# Designing an antibody Fv against Lactobacillus accessory gene regulator A

The target is accessory gene regulator A from Lactobacillus, possibly a single domain of it.

Target sequence: MKYTVIICDDDLAQASILALKLGIAAMMQPDEVKLEIGTIAQNADKVLNYLHDHPLDGGIYFLDIELSDNQDDTNGVDLAEKIKQLDSRVQIVFVTAYNEYMELTYQRRIGSIDYINKNNPDLQQRLNETVRDAVDNLSKANFSKKMTLSYRLGRIIRNVNIYYISTTRAPHNA

Starting Fv, numbered sequentially along each chain: VH: EVKLVESGGGLVKPGGSLKLSCTASGITISKYGMSWVRQIPEKRLEWVASIFPTGRTNYPDSVKGRFTISRDNVRNILYLQMSSLRSEDTALYYCARRGKRDYWGQGTLVTVSS VL: DIVMTQAAFSNPVTLGTSASISCRSTKSLVDKDGVQELYWYLQKPGQSPQLLIYQASNRASGVPDRFSSSGSGTDFTLRISRVEAEDVGVYYCAQGLNGLETFGGGTKLEIK

This is the structural model for those sequences.
Amino acid sequence: MKYTVIICDDDLAQASILALKLGIAAMMQPDEVKLEIGTIAQNADKVLNYLHDHPLDGGIYFLDIELSDNQDDTNGVDLAEKIKQLDSRVQIVFVTAYNEYMELTYQRRIGSIDYINKNNPDLQQRLNETVRDAVDNLSKANFSKKMTLSYRLGRIIRNVNIYYISTTRAPHNA
Amino acid sequence: EVKLVESGGGLVKPGGSLKLSCTASGITISKYGMSWVRQIPEKRLEWVASIFPTGRTNYPDSVKGRFTISRDNVRNILYLQMSSLRSEDTALYYCARRGKRDYWGQGTLVTVSS
Amino acid sequence: DIVMTQAAFSNPVTLGTSASISCRSTKSLVDKDGVQELYWYLQKPGQSPQLLIYQASNRASGVPDRFSSSGSGTDFTLRISRVEAEDVGVYYCAQGLNGLETFGGGTKLEIK
């Protein structure tokens, strides 16, 4: 089974490090599972252009939230909303330095499967688990009842409680 | 090109009120954490208010209950409503977009003096 | 309350040599996710503060690699290799735990 991964981060060095870590996470999967990088995008338009040229039914998207601020001012949450209109089985993972956007992802009803601070010292372990969860979701005819309900319930309740305390500050405020 | 321009500073008596504005261009302020930070020249910086994309706000105890951060998302303007002003509130007040790309205005001077 | 402590002055440095600026907090800056909420700012003469380092070790966008930060918990050091004339100013550390922000008193870097 091949699964397409898309990375969006305007810092290409950080995007490259994430791609390397996702390669390691892929090796933790059963041998029949293959992850393939579709694109490493530095802005939202490159992701959307990729999807227009290569429509996906269940891509795995690793998005930073603070992207370029010199054009459309599209952030990673805005991008996630647009991706959901193009990929009905989308697996969204936010990988960002800032926890304060987590509440916004719930208000906008993104339904991401994880929200990971990229400076977390356990980042590799978090990525291993998130990749496993994304592959499990996509390998089923329906999302697991837990994961589908977690999108709907977690948008409103569970993840807001977990991250609410830590997302009330900006990084350079913090 | 991001630009933040503060205005509304001036001289005010203790116990008075003042509303600061920060006009933003080149960014959409509702998408980022925005803050007010004050400084007596060549003295310590002091954070005084933040507003997050969700509309959530936060303040230090020194100004809580006296200062209110708000924004007009249509006009792209950040505000700081200050009340019950004290002489220790005298400072240069910066408007800032916070994040991995940090942007600060030039500041507007507030003087609280009898 | 968390107090951030810096010496008010560094020794004047010769252009092209290294400088180090220390910062101490009264409390560990490691948050519940294991992230160190320490930040470094530079305020050049007559300018607004600018972010140099976020979350203890990450350079902000556009900051040269001659700036680096080390330390953990309560003790942190900003290191500037090959100091340039444009590095003159006041360096502030700041903590950001629990939705609060506290700046140190600043350390003035001077060129001899």

Every structure and effect described here is a prediction, and no binding measurements are involved.

## Variant 1

VH Asp102Asn with VL Gln36Asn/Tyr54Asp is expected to be a much stronger binder than the start, and becomes the incumbent. Only VL framework position 54 makes steady target contacts. Its tyrosine hydrogen-bonds to target Gln14 and rests against Ala97, whereas aspartate hydrogen-bonds to and lies against target Tyr98.

The pose shifts: VH Arg98 gains a salt bridge to target Glu100, and VH Gly99 loses its backbone hydrogen bond to target Tyr98. The shorter side chain may allow a better fit, though no mutation is tested alone.

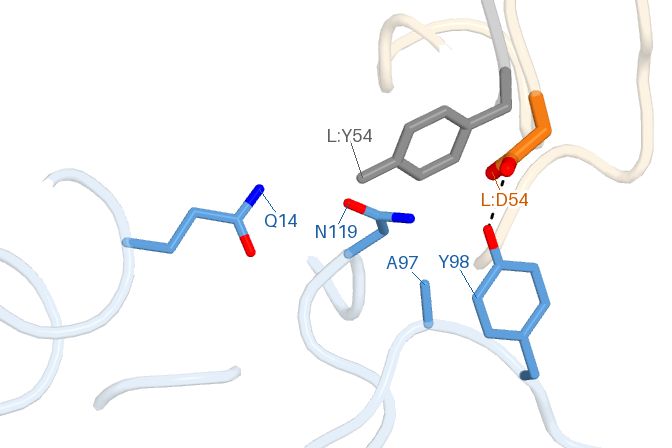
VL Tyr54Asp near target Gln14, Ala97, Tyr98 and Asn119, with the old side chain gray, the new one orange and target residues blue. Throughout, dashed lines are the polar contacts of just the one model drawn; the text counts only contacts that most of the models share.

## Variant 2

VH Ser30Asn/Lys31Ser, in CDR-H1, ranks worse than the incumbent. Position 30 has no steady contact either way. Ser31 keeps hydrogen bonds to target Asp73 and Asn75, but loses the lysine's salt bridge to Asp78 and its bond to the Asp72 backbone. Nearby contacts also rearrange. Removing a long, positive side chain from this acidic patch is the likely cost.

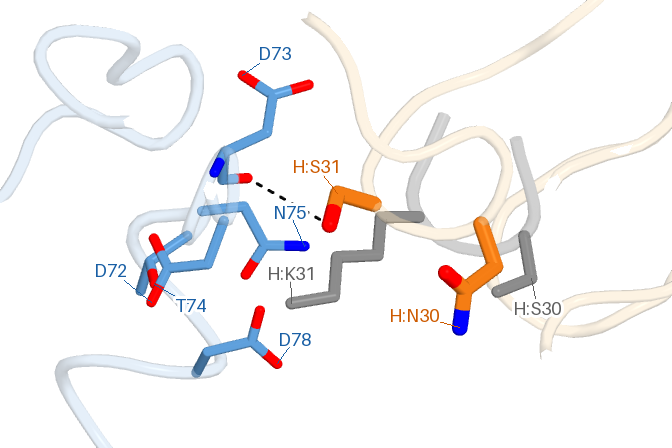
VH Ser30Asn/Lys31Ser beside target Asp72, Asp73, Asn75 and Asp78.

## Variant 3

VH Arg56Tyr with VL Asp33Asn is predicted to impair binding severely. In CDR-H2, tyrosine replaces the arginine's salt bridge to target Glu103 with no steady contact, and VH Thr54 loses its hydrogen bond to the same glutamate. In CDR-L1, Asp33 hydrogen-bonds to target Asn99 and, through its backbone, Asn120, while asparagine only grazes them. Either site could account for the drop.

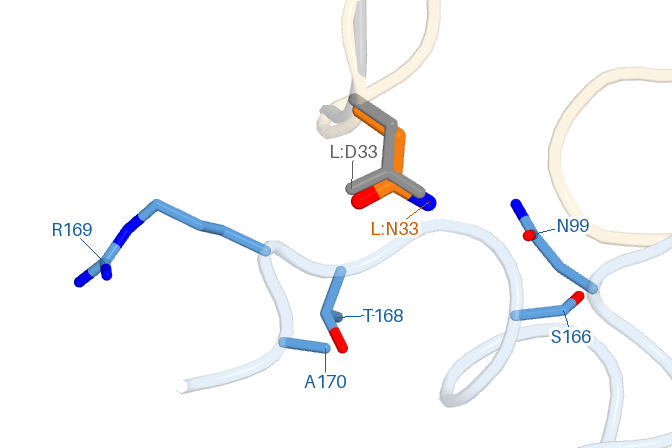
VL Asp33Asn near target Asn99 and Ser166, with the old binder laid onto the new pose.

## Variant 4

VH Gly99Arg with VL Asp33Asn ranks about level with the incumbent, which stays. The CDR-H3 glycine hardly reaches the target, but arginine lies along target Tyr98 and Glu100 and forms a salt bridge with the latter. VL Asn33 this time keeps the hydrogen bond to target Asn99 and touches Asn117, without the bond to Asn120. A gain and a loss may cancel, or both may matter little.

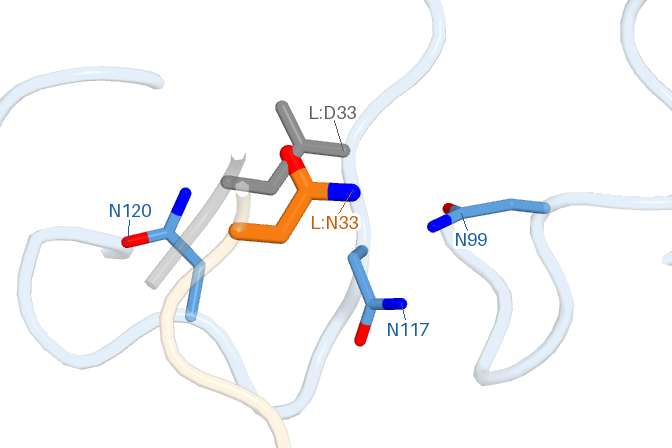
VL Asp33Asn among target Asn99, Asn117 and Asn120.

## Variant 5

VH Thr28Ser/Thr54Gly is predicted to be harmless but no improvement, and is not kept. Ser28 retains the backbone hydrogen bond to target Asp73 and adds one from its hydroxyl. Gly54 gives up the threonine's hydrogen bond to target Glu103 and its packing along that helix, making a backbone bond to Gln107. New contacts, including a salt bridge from VH Lys31 to target Asp73, may compensate.

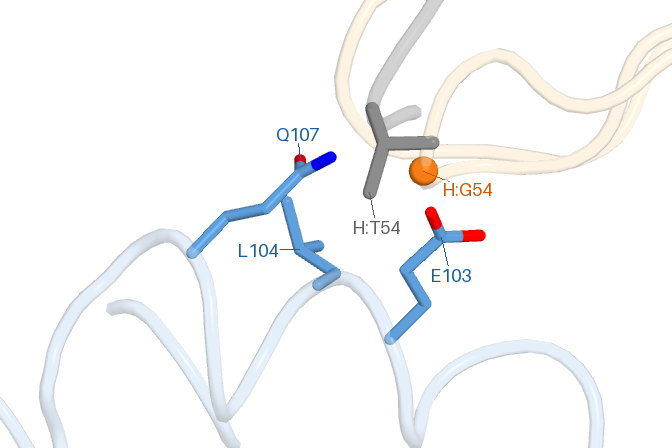
VH Thr54Gly beside target Glu103, Leu104 and Gln107.

## Variant 6

VH Tyr103Arg with VL Glu101Met is predicted to improve binding, and becomes the incumbent. These positions, in CDR-H3 and CDR-L3, have no steady target contact before or after. The only new contact is VH Thr28 settling against target Asp73, which explains little. Both mutations make the Fv more positive, which may suit this acidic surface, or they may influence how the loops sit.

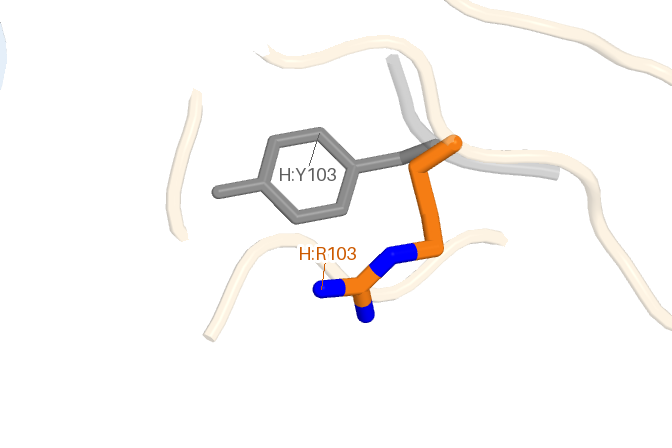
VH Tyr103Arg, with no target residue close enough to be drawn.

## Variant 7

VH Thr28Asn/Arg98Tyr with VL Asp54Met scores far below the incumbent. VH Asn28 loses hold of target Asp73. VH Tyr98 trades the salt bridge to target Glu100 for contact with His172 and Asn173. VL Met54 still touches target Tyr98 but no longer hydrogen-bonds to it. The pose shifts, and a new salt bridge from VH Arg101 to target Asp10 apparently cannot offset the lost polar contacts.

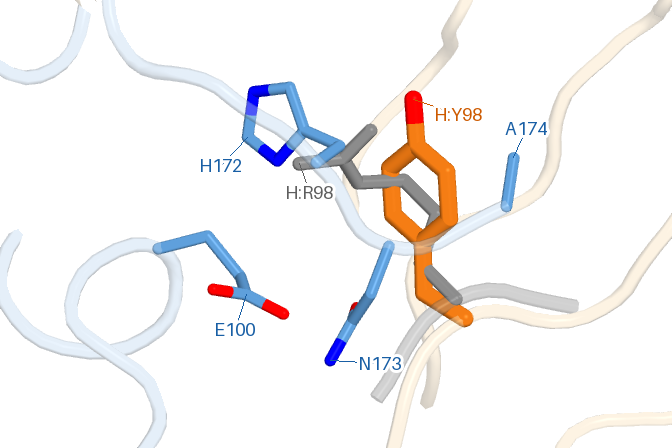
VH Arg98Tyr near target Glu100, His172 and Asn173, with the old binder laid onto the new pose.

## Variant 8

VH Thr28Glu with VL Asp33Asn is expected to be a weaker binder. Glu28 keeps the backbone hydrogen bond to target Asp73 but loses the packing, and brings negative charge to an acidic loop. VL Asn33 loses its bonds to target Asn99 and Asn120. Both changes plausibly hurt, although variant 4 suggests that Asn33 can be tolerated in some combinations.

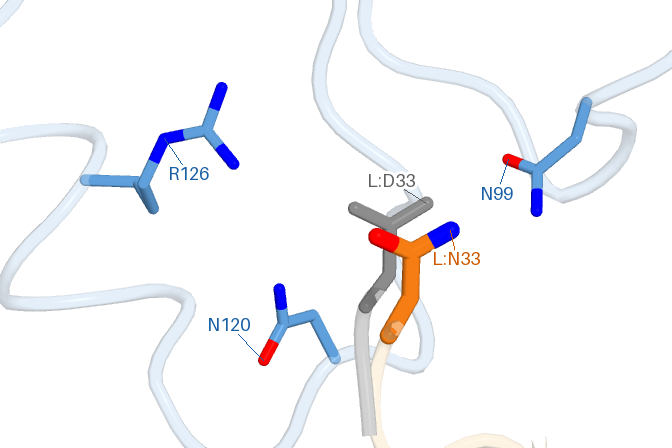
VL Asp33Asn near target Asn99, Asn120 and Arg126.

## Variant 9

VH Thr54Tyr with VL Asp54Leu/Asn58His is predicted to be very harmful. Each new residue touches the target but drops hydrogen bonding: VH Tyr54 with target Glu103 and Gln107, VL Leu54 with Tyr98, and VL His58, in CDR-L2, with Asn119. Contacts from CDR-H1 and CDR-L1 also go. Packing alone seems a poor substitute on this polar surface.

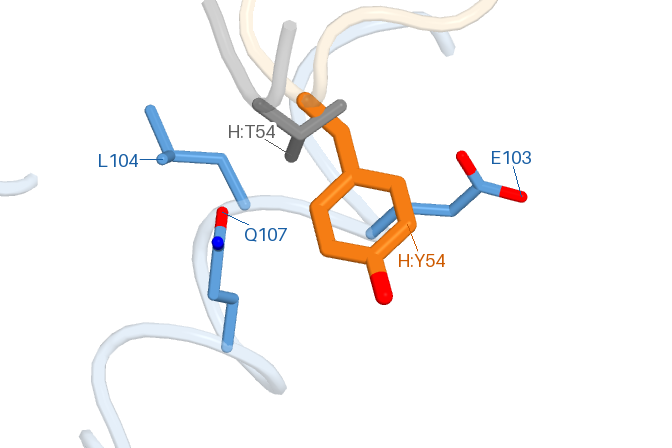
VH Thr54Tyr beside target Glu103, Leu104 and Gln107.

## Variant 10

VH Phe52Met/Arg56Gly with VL Asp54Glu ranks worse than the incumbent. VH Met52 rests against target Glu100 as phenylalanine does, and VL Glu54 preserves both the hydrogen bond and the packing with target Tyr98. The clear loss is at VH position 56, where glycine has no side chain to pair with target Glu103. That makes it the leading suspect, without clearing the other mutations.

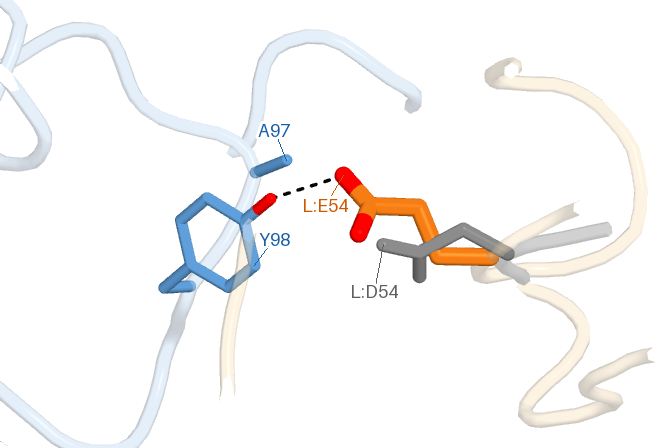
VL Asp54Glu beside target Ala97 and Tyr98.

## Variant 11

VH Ile27Asn/Tyr32Leu/Gly99Tyr is expected to be a much weaker binder. Asn27 gains a hydrogen bond to target Asp73, and Tyr99 fills space among target Glu66, Tyr98, Glu100 and Tyr101. Leu32, however, loses the tyrosine's hydrogen bond to target Asp73 and its packing against Asp73 and Tyr101. VH Pro53 also leaves target Leu104. Losing the CDR-H1 ring, crowding CDR-H3, or both may be responsible.

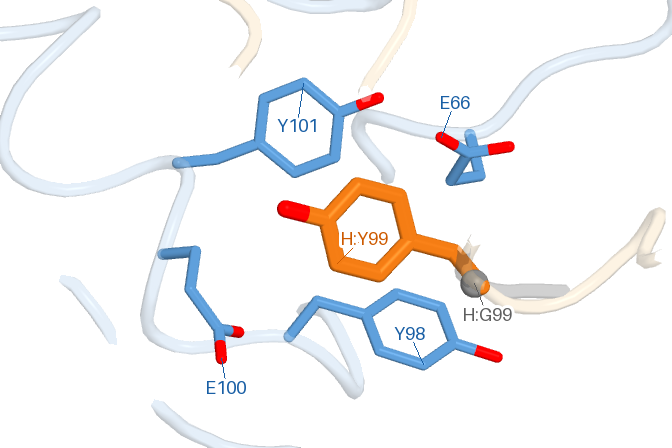
VH Gly99Tyr among target Glu66, Tyr98, Glu100 and Tyr101.

## Variant 12

VH Gly33His with VL Asp31Val/Ser57Arg scores below the incumbent. VH His33 reaches target Glu100 with a new hydrogen bond, while VH Arg98 loses its salt bridge there, perhaps through competition. VL Val31 loses a faint contact with target Asn99, and VL Arg57 only brushes Asn119, as serine does. VL Asp33 also loses its backbone bond to target Asn120.

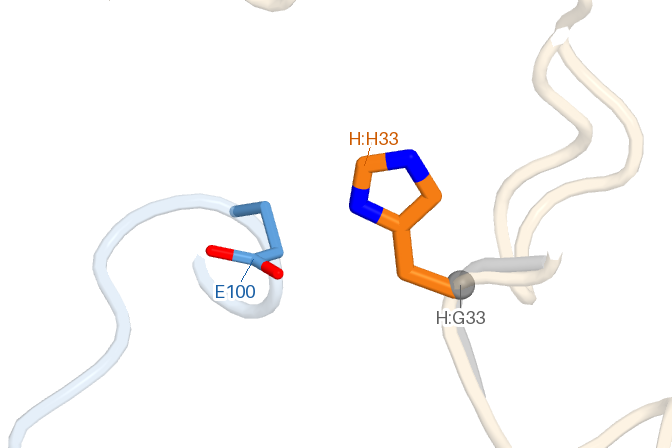
VH Gly33His beside target Glu100.

## Variant 13

VH Tyr32His/Arg56Pro/Arg97Pro ranks far worse than the incumbent. His32 hydrogen-bonds to target Asp73 and Tyr101, though without the tyrosine's packing. The prolines remove the salt bridges from Arg56 to target Glu103 and from Arg97, at the base of CDR-H3, to target Glu66. Proline also restricts the backbone, so loop distortion may add to the lost charge and help explain a shift in pose.

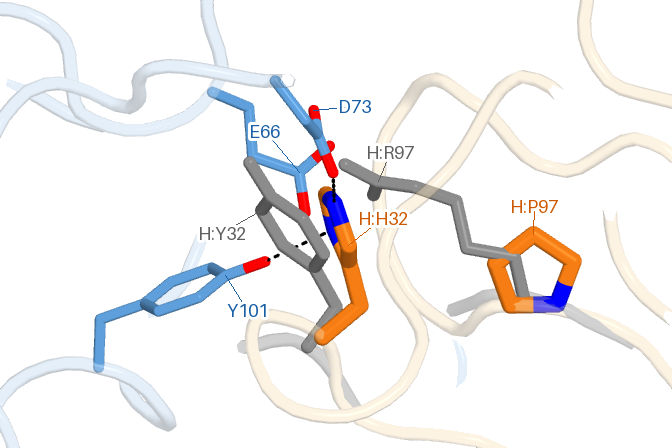
VH Tyr32His/Arg97Pro near target Glu66, Asp73 and Tyr101, with the old binder laid onto the new pose.

## Variant 14

VH Ile27Lys/Arg56His is predicted to impair binding. Lys27 gains packing and a backbone hydrogen bond with target Asp73 just as VH Thr28 loses them, and the pose shifts. His56 hydrogen-bonds to target Glu103 but forms no salt bridge. Histidine is shorter than arginine and mostly uncharged at neutral pH, so it is probably only a partial replacement.

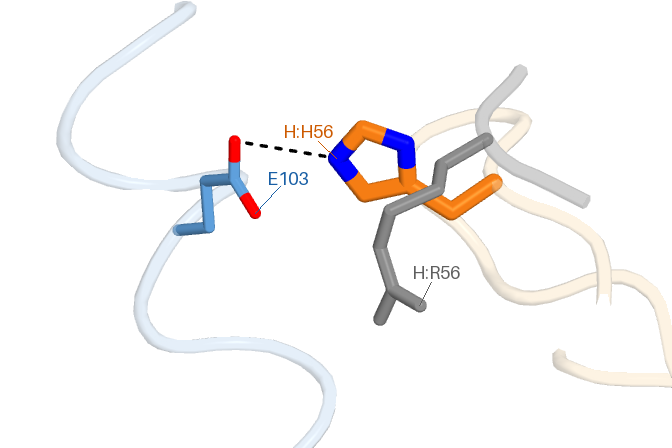
VH Arg56His beside target Glu103.

## Variant 15

VL Asp31Gln/Asn58Asp is predicted to leave binding about unchanged, so the incumbent stays. Position 31 remains at the fringe of target Asn99, and Asp58 keeps the asparagine's hydrogen bond to target Asn119. Aspartate and asparagine are similar in size and both accept hydrogen bonds, which may be all this contact needs.

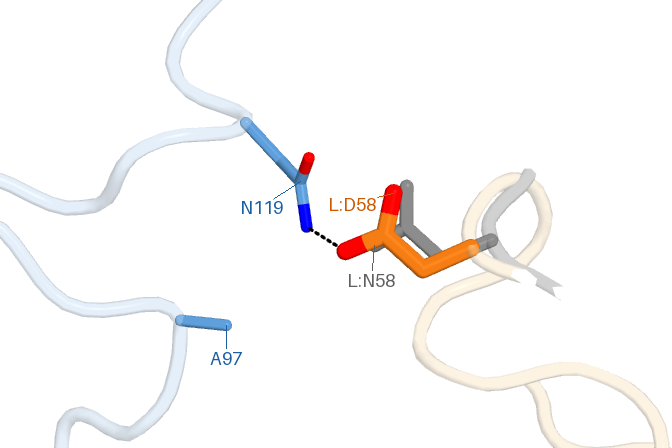
VL Asn58Asp near target Ala97 and Asn119.

## Variant 16

VH Arg56Pro with VL Gly34Phe/Val35Asp is predicted to be highly harmful. The salt bridge to target Glu103 disappears again. In CDR-L1, Phe34 adds contact with target Asn99, while Asp35 keeps the valine's contact with Asn119 but not Asn117. The pose shifts and VH loses contacts with target Asp72, Asp73 and Leu104. Replacing a flexible glycine may also strain the loop.

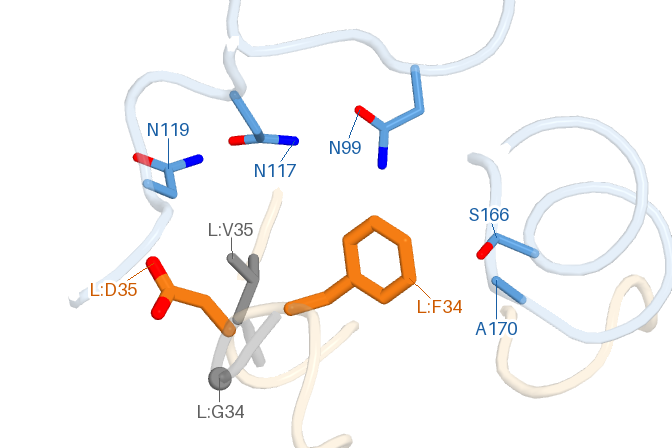
VL Gly34Phe/Val35Asp near target Asn99, Asn117 and Asn119, with the old binder laid onto the new pose.

## Variant 17

VH Gly99Tyr with VL Asp54Trp scores far below the incumbent. VH Tyr99 adds contact with target Tyr98 and Glu100. VL Trp54 loses the aspartate's hold on target Tyr98 and leans on Ala97, much like the starting tyrosine. Large rings on both sides of target Tyr98 may fit poorly, though their separate effects are unknown.

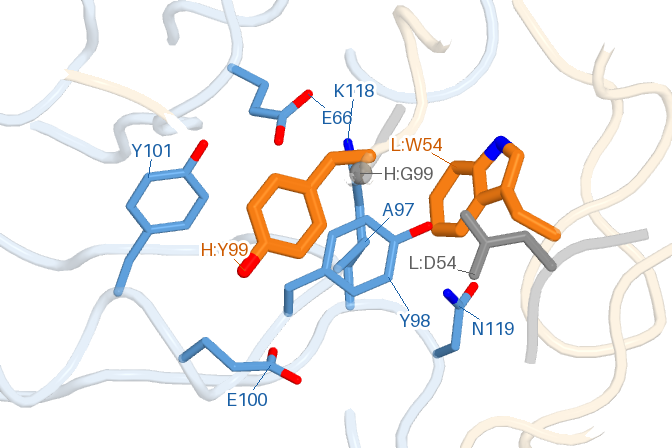
VH Gly99Tyr and VL Asp54Trp around target Ala97, Tyr98 and Glu100.

## What the predictions favor

The best design is variant 6, carrying VH Asp102Asn/Tyr103Arg and VL Gln36Asn/Tyr54Asp/Glu101Met. It is expected to be a much stronger binder than the start, and its interface is modelled with confidence.

Final Fv: VH: EVKLVESGGGLVKPGGSLKLSCTASGITISKYGMSWVRQIPEKRLEWVASIFPTGRTNYPDSVKGRFTISRDNVRNILYLQMSSLRSEDTALYYCARRGKRNRWGQGTLVTVSS VL: DIVMTQAAFSNPVTLGTSASISCRSTKSLVDKDGVNELYWYLQKPGQSPQLLIDQASNRASGVPDRFSSSGSGTDFTLRISRVEAEDVGVYYCAQGLNGLMTFGGGTKLEIK

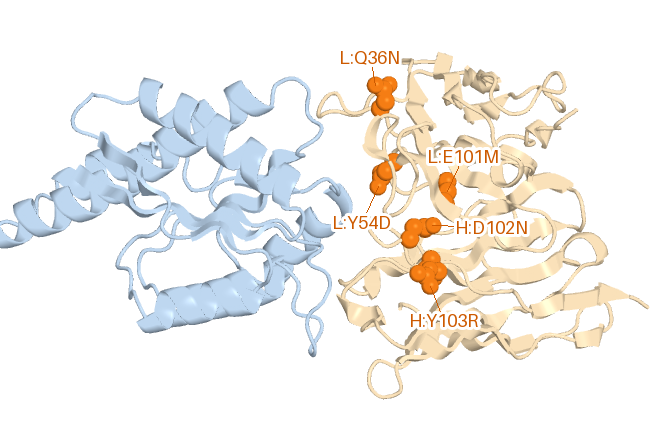
The whole final complex, with the target pale blue, the binder pale orange and side chains that differ from the start as orange spheres.

Since mutations always come in groups, preferences at single positions are inferences. In VH, the predictions favor long, positive side chains facing the target's acids: Lys31 with Asp78, Arg56 with Glu103, Arg97 with Glu66, and Arg98 with Glu100. VH Lys100, never mutated, pairs with target Asp10 and Asp64. VH Tyr32 and a small hydroxyl residue at position 28 hold target Asp73, while VH Phe52, Pro53 and Thr54 cover the helix from target Glu100 to Gln107.

In VL, the predictions favor compact hydrogen-bonding residues: Asp54 for target Tyr98, Asp33 for Asn99 and Asn120, and Gln55 plus Asn or Asp at position 58 for Asn119. VL Val35 supplies packing against target Asn117 and Asn119.

The predictions argue against removing the VH salt bridges, putting prolines in their place, or using hydrophobic or aromatic residues at VL position 54. VH position 99 accepts glycine or arginine, while both variants with tyrosine there rank far worse. Extra contact seems a poor trade for an existing charge pair, and positions that never touch the target can still matter.